# Stress responsive alpha/beta barrel protein: successive edits to an antibody Fv

The target is a stress responsive alpha/beta barrel protein from Sphingobacteriaceae.

Target sequence: MNKELLHSVLFWLDPALPAEEVENFKGFFEELEKIPTVKKLQFGRAASTGERAVVDNSFTYSMVATFASLEDHDSYQEDDLHHRAIEKYSKYWTKVVVHDMLVI

Starting design, VH and VL: VH: QVQLLQGGAGLLKPSETLSLTCAVYGGSVNAFVLSWIRQPPGKGLEWIGEINNNGNTNYNPSLESRISISVDTSKNQVFLRVRFVTAADTAVYFCSGGYSILYPYFGFSIWGQGTMVTVSS VL: DIVMTQSPLSLPVTPGEPASISCRSSQSLVDDRGRNYLVWYLQKPGQAPHLLIYLAKKRKSGVPGRFSGSGSGTDFTLKISRVEVEDVGVYYCMQSLQDPLTFGQGTKLEIK

This is the structural model for those sequences.
Amino acid sequence: MNKELLHSVLFWLDPALPAEEVENFKGFFEELEKIPTVKKLQFGRAASTGERAVVDNSFTYSMVATFASLEDHDSYQEDDLHHRAIEKYSKYWTKVVVHDMLVI
Amino acid sequence: QVQLLQGGAGLLKPSETLSLTCAVYGGSVNAFVLSWIRQPPGKGLEWIGEINNNGNTNYNPSLESRISISVDTSKNQVFLRVRFVTAADTAVYFCSGGYSILYPYFGFSIWGQGTMVTVSS
Amino acid sequence: DIVMTQSPLSLPVTPGEPASISCRSSQSLVDDRGRNYLVWYLQKPGQAPHLLIYLAKKRKSGVPGRFSGSGSGTDFTLKISRVEVEDVGVYYCMQSLQDPLTFGQGTKLEIK
Repeated sequence: MNKELLHSVLFWLDPALPAEEVENFKGFFEELEKIPTVKKLQFGRAASTGERAVVDNSFTYSMVATFASLEDHDSYQEDDLHHRAIEKYSKYWTKVVVHDMLVI
Repeated sequence: QVQLLQGGAGLLKPSETLSLTCAVYGGSVNAFVLSWIRQPPGKGLEWIGEINNNGNTNYNPSLESRISISVDTSKNQVFLRVRFVTAADTAVYFCSGGYSILYPYFGFSIWGQGTMVTVSS
Repeated sequence: DIVMTQSPLSLPVTPGEPASISCRSSQSLVDDRGRNYLVWYLQKPGQAPHLLIYLAKKRKSGVPGRFSGSGSGTDFTLKISRVEVEDVGVYYCMQSLQDPLTFGQGTKLEIK
């Protein structure tokens, strides 16, 4: 039985972007949802969960995509839709951090 | 839509320092892993080195002692310096980039126009 | 360093005919997940190279369908099913498995 993979990504957008362009960025995640091996995709803005030393809510958007396997994640990363979405929306971000988790 | 525009002086004397710039338009320098690649006249391509979005560099061992690659995020630019140049450093120098979120899967999808550098004796 | 060897180095073709370019690496370009870190570029006269094929077989968006990549491990091929005049230039393979990144010597495709 293959273990699921959670692909977690934090995006910092260009602070000079107008609010309408920041809102427009959710179109990136809407394109990524179309990729066949994405089992589930959730995205949103940073939450106001308090100021503790371990909390980094400085990102603009966060995304978590669930894959049924490492193979499905590889297929997502190599998909032409993924590449095209990156080409279209990469102008929006200035920093990206990725964490991949194999679910136990 | 993302463009790499190169600058810097193209004529040097031996032992001088080569300094080139690569400016990113239509996106952030931090979205890319940027490389310098050179091509001596009539010859093939040689990878010089790269700088990633965290500021970490990797250099071709053949050049490592003489080169540095740096980034200035406030100017949205990457720089190449090559110290103690000789005639062997005569080449067209390209900056090129891959999206850091995709690298290394997709190679260099974005290229600057190239800068001819001539080292006279 | 991984040595990349292309053949032929010069490839004269008649428009409408197929072309095939070979690239061989001194060691396997396959990772533990089965990906082949082989890239093909075309450098048209007077231009920077541009990306054609990545991961040995995948065509970059906008590249004509007459281009295809194949191969695995140490042996790779770029094929053009019907050569057109705009295909002239120098074709390079590159490995992206490990530093330093290295290119083949180039294959100059010319119309005869």

The structures and the binding outcomes below were all computed, and none was measured. Residues are numbered sequentially along each chain.

## Round 1: VH F106H and VL R33L

This round put histidine at VH position 106, in CDR-H3, and leucine at VL position 33, in CDR-L1. The pair was a poorer predicted binder than the starting design, which remained the running best. F106 had rested on the target's E78 and H83; H106 kept H83, with a hydrogen bond, but lost E78. R33 had formed a salt bridge with the target's D74 and a hydrogen bond to the backbone of L70, whereas L33 only grazed D74. Leucine carries no charge, which probably cost the contact with that acid.

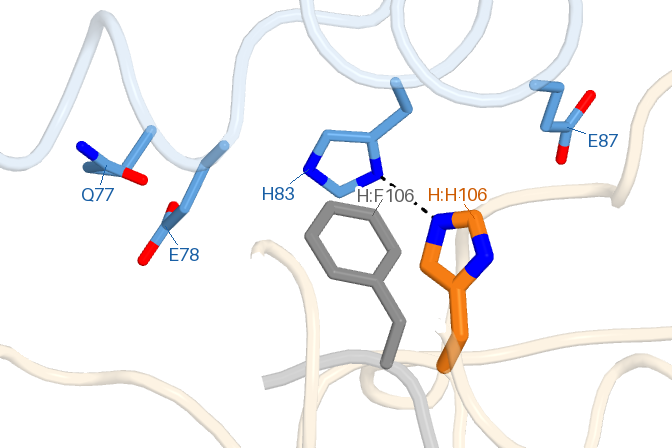
VH F106H, with the old side chain in gray, the new one in orange and the target's Q77, E78, H83 and E87 in blue. Only one of the repeated predictions is pictured each time, with dashes for its possible hydrogen bonds; the text goes by what most predictions agree on, which may be fewer bonds.

## Round 2: VH I101L and VH F106Y

Both edits fell in CDR-H3: leucine for isoleucine at 101 and tyrosine for phenylalanine at 106. Predicted binding was stronger, and both edits were carried forward into a new running best. I101 had touched the target's F11, I86 and W93; L101 kept I86 and W93 and exchanged F11 for V96. Y106 stayed against H83 and added a hydrogen bond to E87, an option its hydroxyl probably opened. Nearby, VH Y105 gained hydrogen bonds to the target's Q77. The round does not show which edit mattered more.

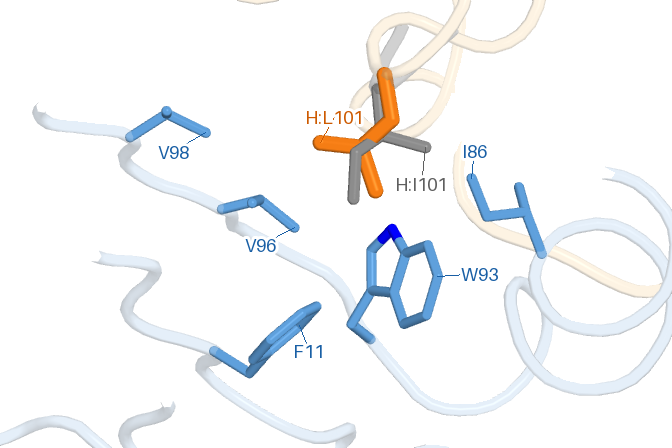
VH I101L beside the target's F11, I86, W93, V96 and V98.

## Round 3: VH L101I and VL R35N

Here isoleucine returned at VH 101, while asparagine replaced arginine at VL 35 in CDR-L1. Predicted binding was much weaker than the running best, which stayed in place. I101 went back to F11 and I86, giving up W93 and V96. R35 had held a salt bridge with the target's D74; N35 made only faint contact with D74 and E78. Asparagine is neutral, so the lost charge may explain part of the drop, though the two edits cannot be separated.

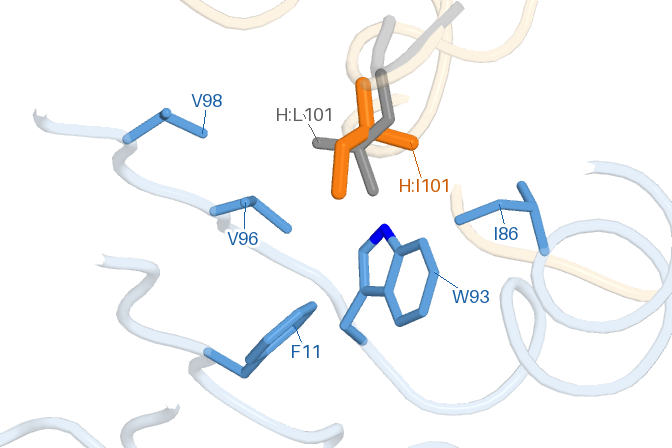
VH L101I beside the target's F11, I86, W93, V96 and V98.

## Round 4: VH N30R and VH Y105N

Arginine entered CDR-H1 at position 30 and asparagine entered CDR-H3 at 105. The calculation strongly disfavored the pair, and the running best was kept. The side chain of N30 had hydrogen-bonded to the backbone of the target's T94; R30 lay against W93 and T94, with its own backbone bonding to W93. Y105 had rested on Q77 and hydrogen-bonded to Q77 and H83, but N105 held no lasting contact. Asparagine is smaller and has no ring, which may be why that contact disappeared. The whole binder also shifted on the target.

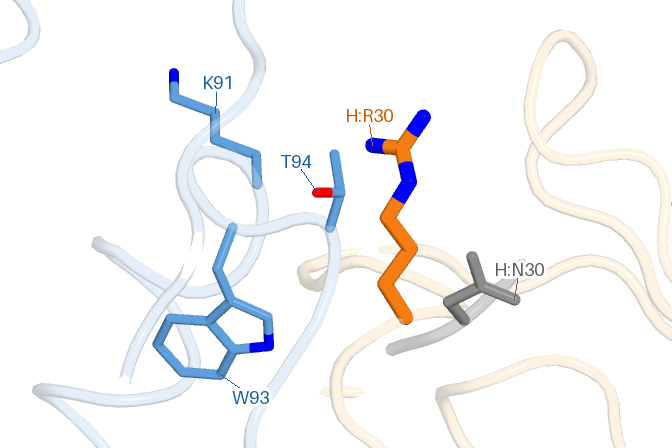
VH N30R beside the target's K91, W93 and T94.

## Round 5: VH Y99F and VL K60G

Phenylalanine replaced tyrosine at VH 99 in CDR-H3, and glycine replaced lysine at VL 60 in CDR-L2. This was a poorer predicted binder than the running best, which did not change. F99 covered the same target residues as Y99: I86, E87 and S90. K60 had formed a salt bridge with E87, and G60, with no side chain, could not. Hydrogen bonds from VH Y105 to Q77 and from VH Y106 to E87 were lost as well. VL R35 gained contact with E78, evidently without making up the difference.

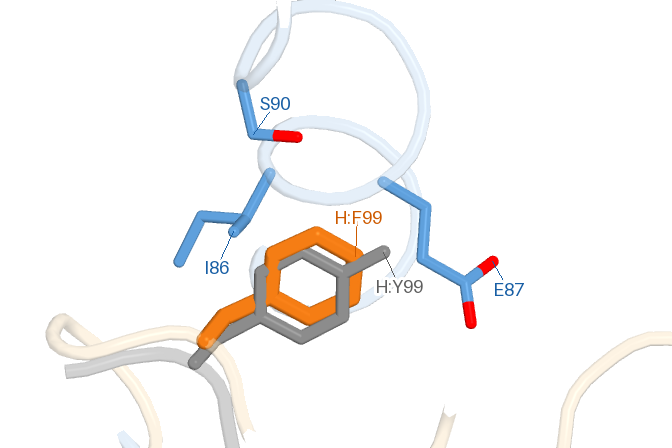
VH Y99F beside the target's I86, E87 and S90.

## Round 6: VH Y105D and VL Y54I

Aspartate took VH position 105, and isoleucine took VL position 54, a framework residue next to CDR-L2. Predicted binding was far weaker, so the running best stood. D105 kept none of the contacts Y105 had made with Q77 and H83. Y54 had hydrogen-bonded to H83 and to the backbone of E78; I54 merely leaned on E78. Neither replacement has an aromatic ring, a likely handicap beside these residues. The binder moved to a shifted pose in which VH N30 no longer bonded to T94.

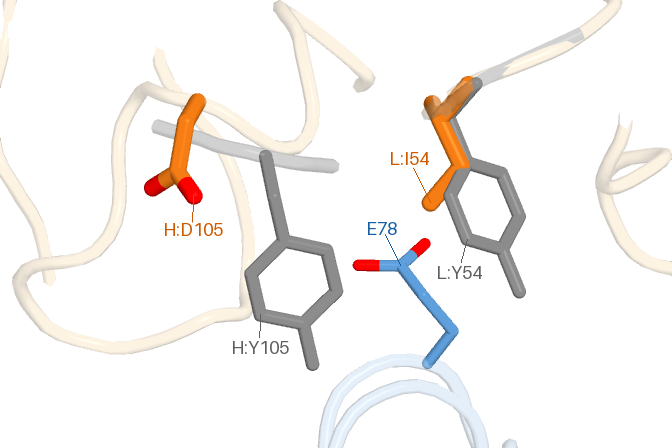
VH Y105D and VL Y54I near the target's E78, with the old binder laid onto the new pose.

## Round 7: VH N30T and VL R35Y

Threonine replaced asparagine at VH 30, and tyrosine replaced arginine at VL 35. The pair was strongly disfavored by the calculation, leaving the running best as it was. T30 reproduced the contacts of N30, including the hydrogen bond to the backbone of T94. Y35 touched E78 but lost the salt bridge with D74, as expected of an uncharged side chain. VH Y105 also lost its contacts with Q77.

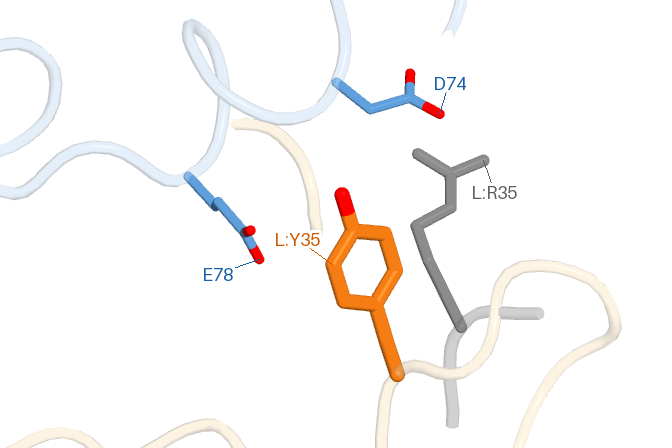
VL R35Y beside the target's D74 and E78.

## Round 8: VH N30G and VH F32Y

Two CDR-H1 residues changed: asparagine to glycine at 30 and phenylalanine to tyrosine at 32. Predicted binding was improved, and both edits joined the running best. The direct contacts do not explain why. G30 gave up the hydrogen bond to T94 and only brushed T94 and K95, while Y32, where F32 had made no steady contact, came just within reach of S90 and K91. Elsewhere, VL R35 regained E78, but VL K60 lost its salt bridge with E87.

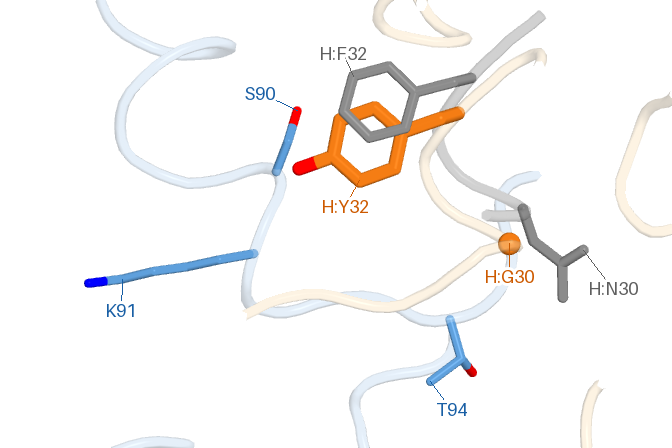
VH N30G and F32Y near the target's S90, K91 and T94.

## Round 9: VL Y54H and VL S61A

Histidine replaced tyrosine at VL 54, and alanine replaced serine at VL 61 in CDR-L2. Against the running best, which was retained, predicted binding was weaker. Y54 had rested on H83 and hydrogen-bonded to it; H54 kept only a light touch, perhaps because its ring is smaller. Position 61 was marginal throughout, with S61 near E87 and A61 near R84. VH Y105 lost its hydrogen bonds to Q77, and VH Y106 turned from E87 to the backbone of Q77.

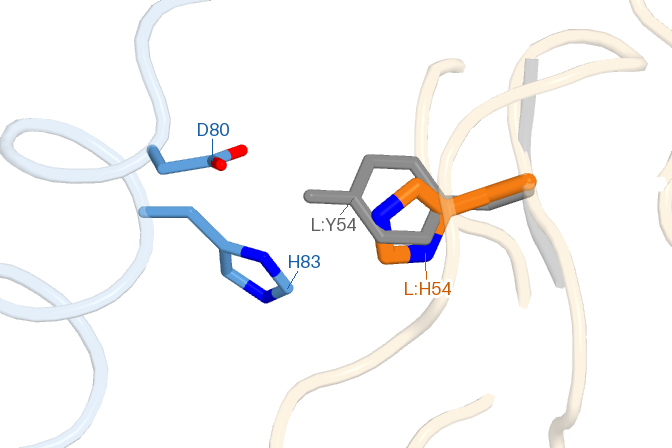
VL Y54H beside the target's D80 and H83.

## Round 10: VH G30A and VL Y54R

Alanine replaced glycine at VH 30, and arginine replaced tyrosine at VL 54. The result was a much poorer predicted binder, and the running best survived. Judged by their own contacts, both edits looked like gains: A30 settled against T94, and R54 kept H83 while adding a salt bridge with D80. The losses lay in CDR-H3, where Y105 and Y106 dropped their hydrogen bonds to Q77 and E87. Why they did so is not clear from the contacts.

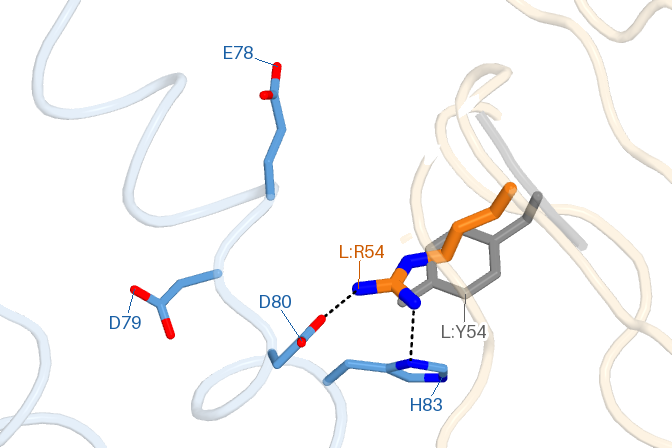
VL Y54R beside the target's E78, D79, D80 and H83.

## Round 11: VH A31N and VL S61Y

Asparagine replaced alanine at VH 31 in CDR-H1, and tyrosine replaced serine at VL 61. Predicted binding was sharply reduced, and the running best was unchanged. N31 gained hydrogen bonds to the backbone of S90 and W93, where A31 had made only light contact, and Y61 lay on R84. Yet VH Y105 lost its hydrogen bonds to Q77, and VL R33 its packing against D74. The added bulk may have disturbed the surrounding fit, but the contacts do not settle this.

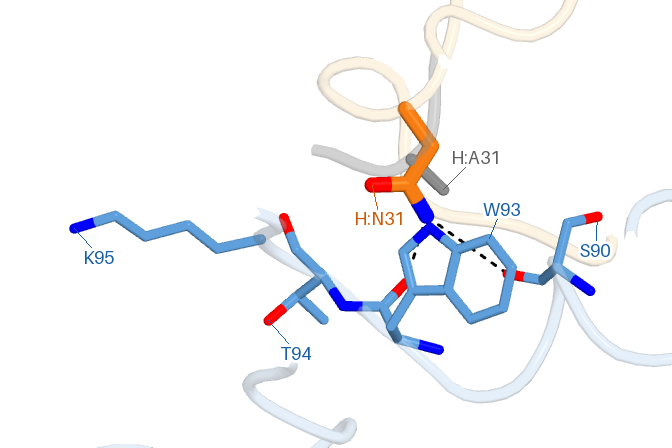
VH A31N beside the target's S90, W93, T94 and K95.

## Round 12: VH S28H and VL R35K

Histidine replaced serine at VH 28 in CDR-H1, and lysine replaced arginine at VL 35. This pair was favored by the calculation, and both edits passed into a new running best. S28 had touched only T94; H28 kept T94 and added D14, with a hydrogen bond, and another bond to the backbone of K91. Its larger, polar side chain plausibly allowed that reach. K35 preserved the positive charge and the salt bridges with D74 and E78. VH Y32 also gained a hydrogen bond to S90.

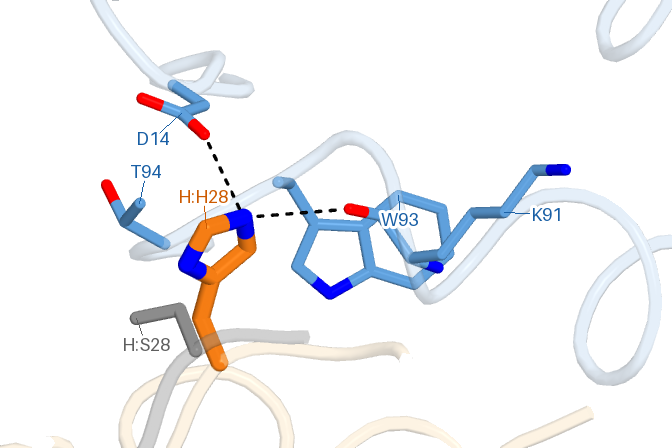
VH S28H beside the target's D14, K91, W93 and T94.

## Round 13: VH H28N and VH L101I

Asparagine replaced histidine at VH 28, and isoleucine came back at VH 101. Predicted binding was weaker than that of the running best, which held. N28 kept T94 but lost both D14 and K91, in keeping with its smaller size. I101 again chose F11 and I86 over W93 and V96. VH Y106 lost its hydrogen bond to E87.

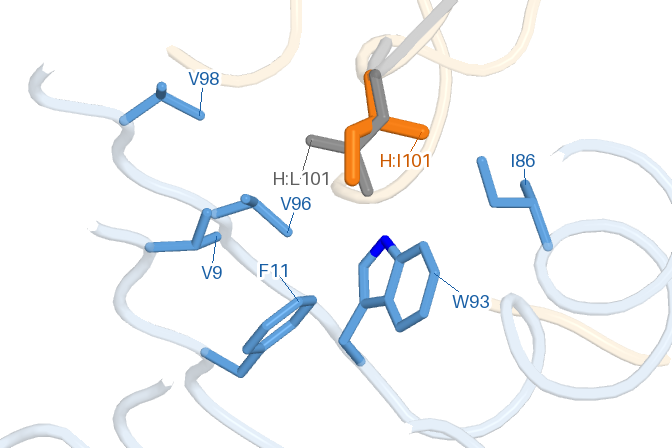
VH L101I beside the target's V9, F11, I86, W93, V96 and V98.

## Round 14: VH S100P and VH Y105M

Two CDR-H3 edits, proline at 100 and methionine at 105, came together. They gave a poorer predicted binder, and the running best stayed. Both S100 and P100 made only slight contact with V96. M105 still lay on Q77, but the hydrogen bonds of Y105 to Q77 and H83 were gone, as might be expected without a hydroxyl.

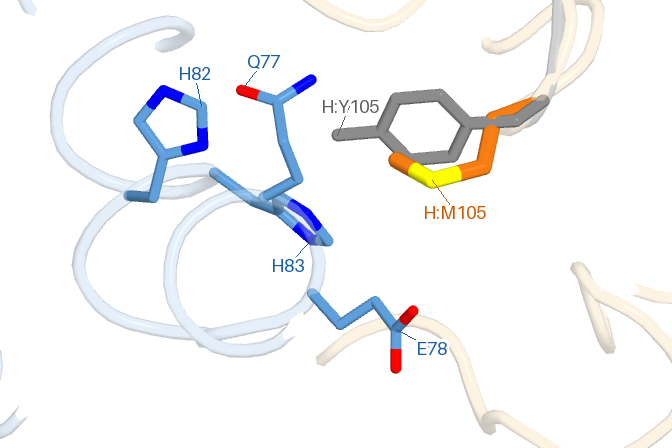
VH Y105M beside the target's Q77, E78, H82 and H83.

## Round 15: VH Y106H and VL Y54M

Histidine replaced tyrosine at VH 106, and methionine replaced tyrosine at VL 54. Predicted binding was much weaker, and the running best was not displaced. Both newcomers still rested on H83, but H106 lost the hydrogen bond to E87, and M54 lost those to H83 and the backbone of E78. Methionine's lack of a hydroxyl probably accounts for the latter. VH Y105 lost its hydrogen bonds too.

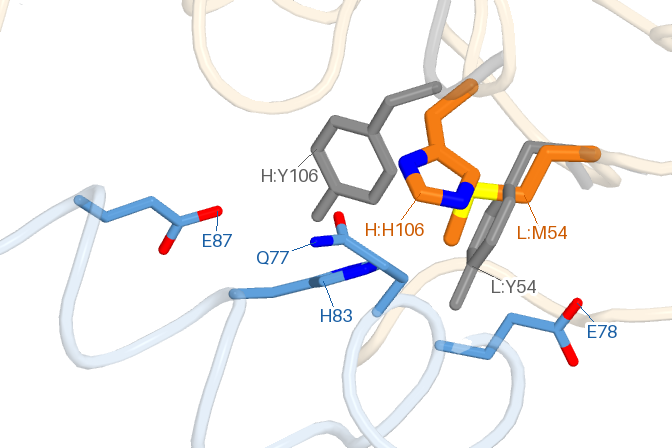
VH Y106H and VL Y54M near the target's Q77, E78, H83 and E87.

## Round 16: VH G27H and VL K60L

Histidine replaced glycine at VH 27 in CDR-H1, and leucine replaced lysine at VL 60. The calculation strongly disfavored the pair, and the running best remained. H27 gained S90 and K91, but its neighbor H28 lost D14 and the backbone of K91, possibly crowded out by the new bulk. L60 moved onto H83 and gave up the salt bridge with E87.

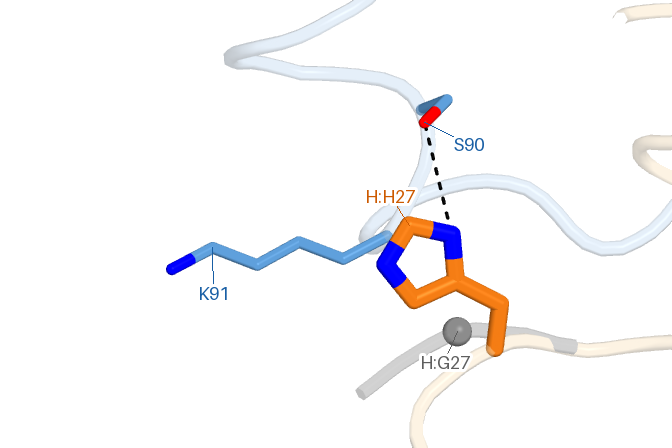
VH G27H beside the target's S90 and K91.

## The final design

The overall best was the design from round 12, carrying VH S28H, N30G, F32Y, I101L and F106Y with VL R35K. Its predicted binding was far stronger than that of the starting design, and the model placed its interface with confidence.

Final design, VH and VL: VH: QVQLLQGGAGLLKPSETLSLTCAVYGGHVGAYVLSWIRQPPGKGLEWIGEINNNGNTNYNPSLESRISISVDTSKNQVFLRVRFVTAADTAVYFCSGGYSLLYPYYGFSIWGQGTMVTVSS VL: DIVMTQSPLSLPVTPGEPASISCRSSQSLVDDRGKNYLVWYLQKPGQAPHLLIYLAKKRKSGVPGRFSGSGSGTDFTLKISRVEVEDVGVYYCMQSLQDPLTFGQGTKLEIK

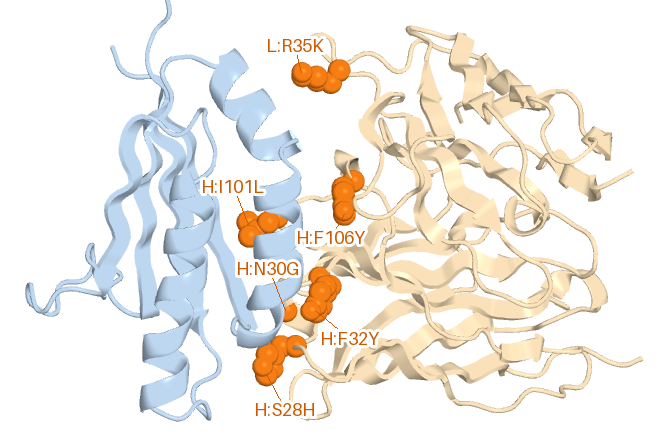
The whole final complex, with the target in pale blue, the binder in pale orange and the side chains that differ from the start as orange spheres.

## What this target wants from a binder

The predictions favored positive charge in VL facing the acids on the target's helices. At VL 35, arginine and lysine served, while asparagine and tyrosine came with large losses. R33 met D74, and its one replacement, leucine, fared worse. K60 is less certain: glycine and leucine both lost, yet the round 8 design improved without its salt bridge to E87.

Around Q77 and H83, tyrosine was favored at VH 105, VH 106 and VL 54. No substitute for it at 105 or 54 held up, and histidine failed twice at 106. In CDR-H3, leucine at 101, set against I86, W93 and V96, outdid isoleucine in all three comparisons.

In CDR-H1, histidine at 28 was favored for reaching D14 and K91. Small residues suited its neighbors: glycine at 27 and 30, and alanine at 31. Extra contacts there did not bring better predictions.

The predictions advised against removing charge near D74, replacing the tyrosines, or adding bulk beside VH 28. Since every round paired two edits, these position-by-position lessons remain inferences.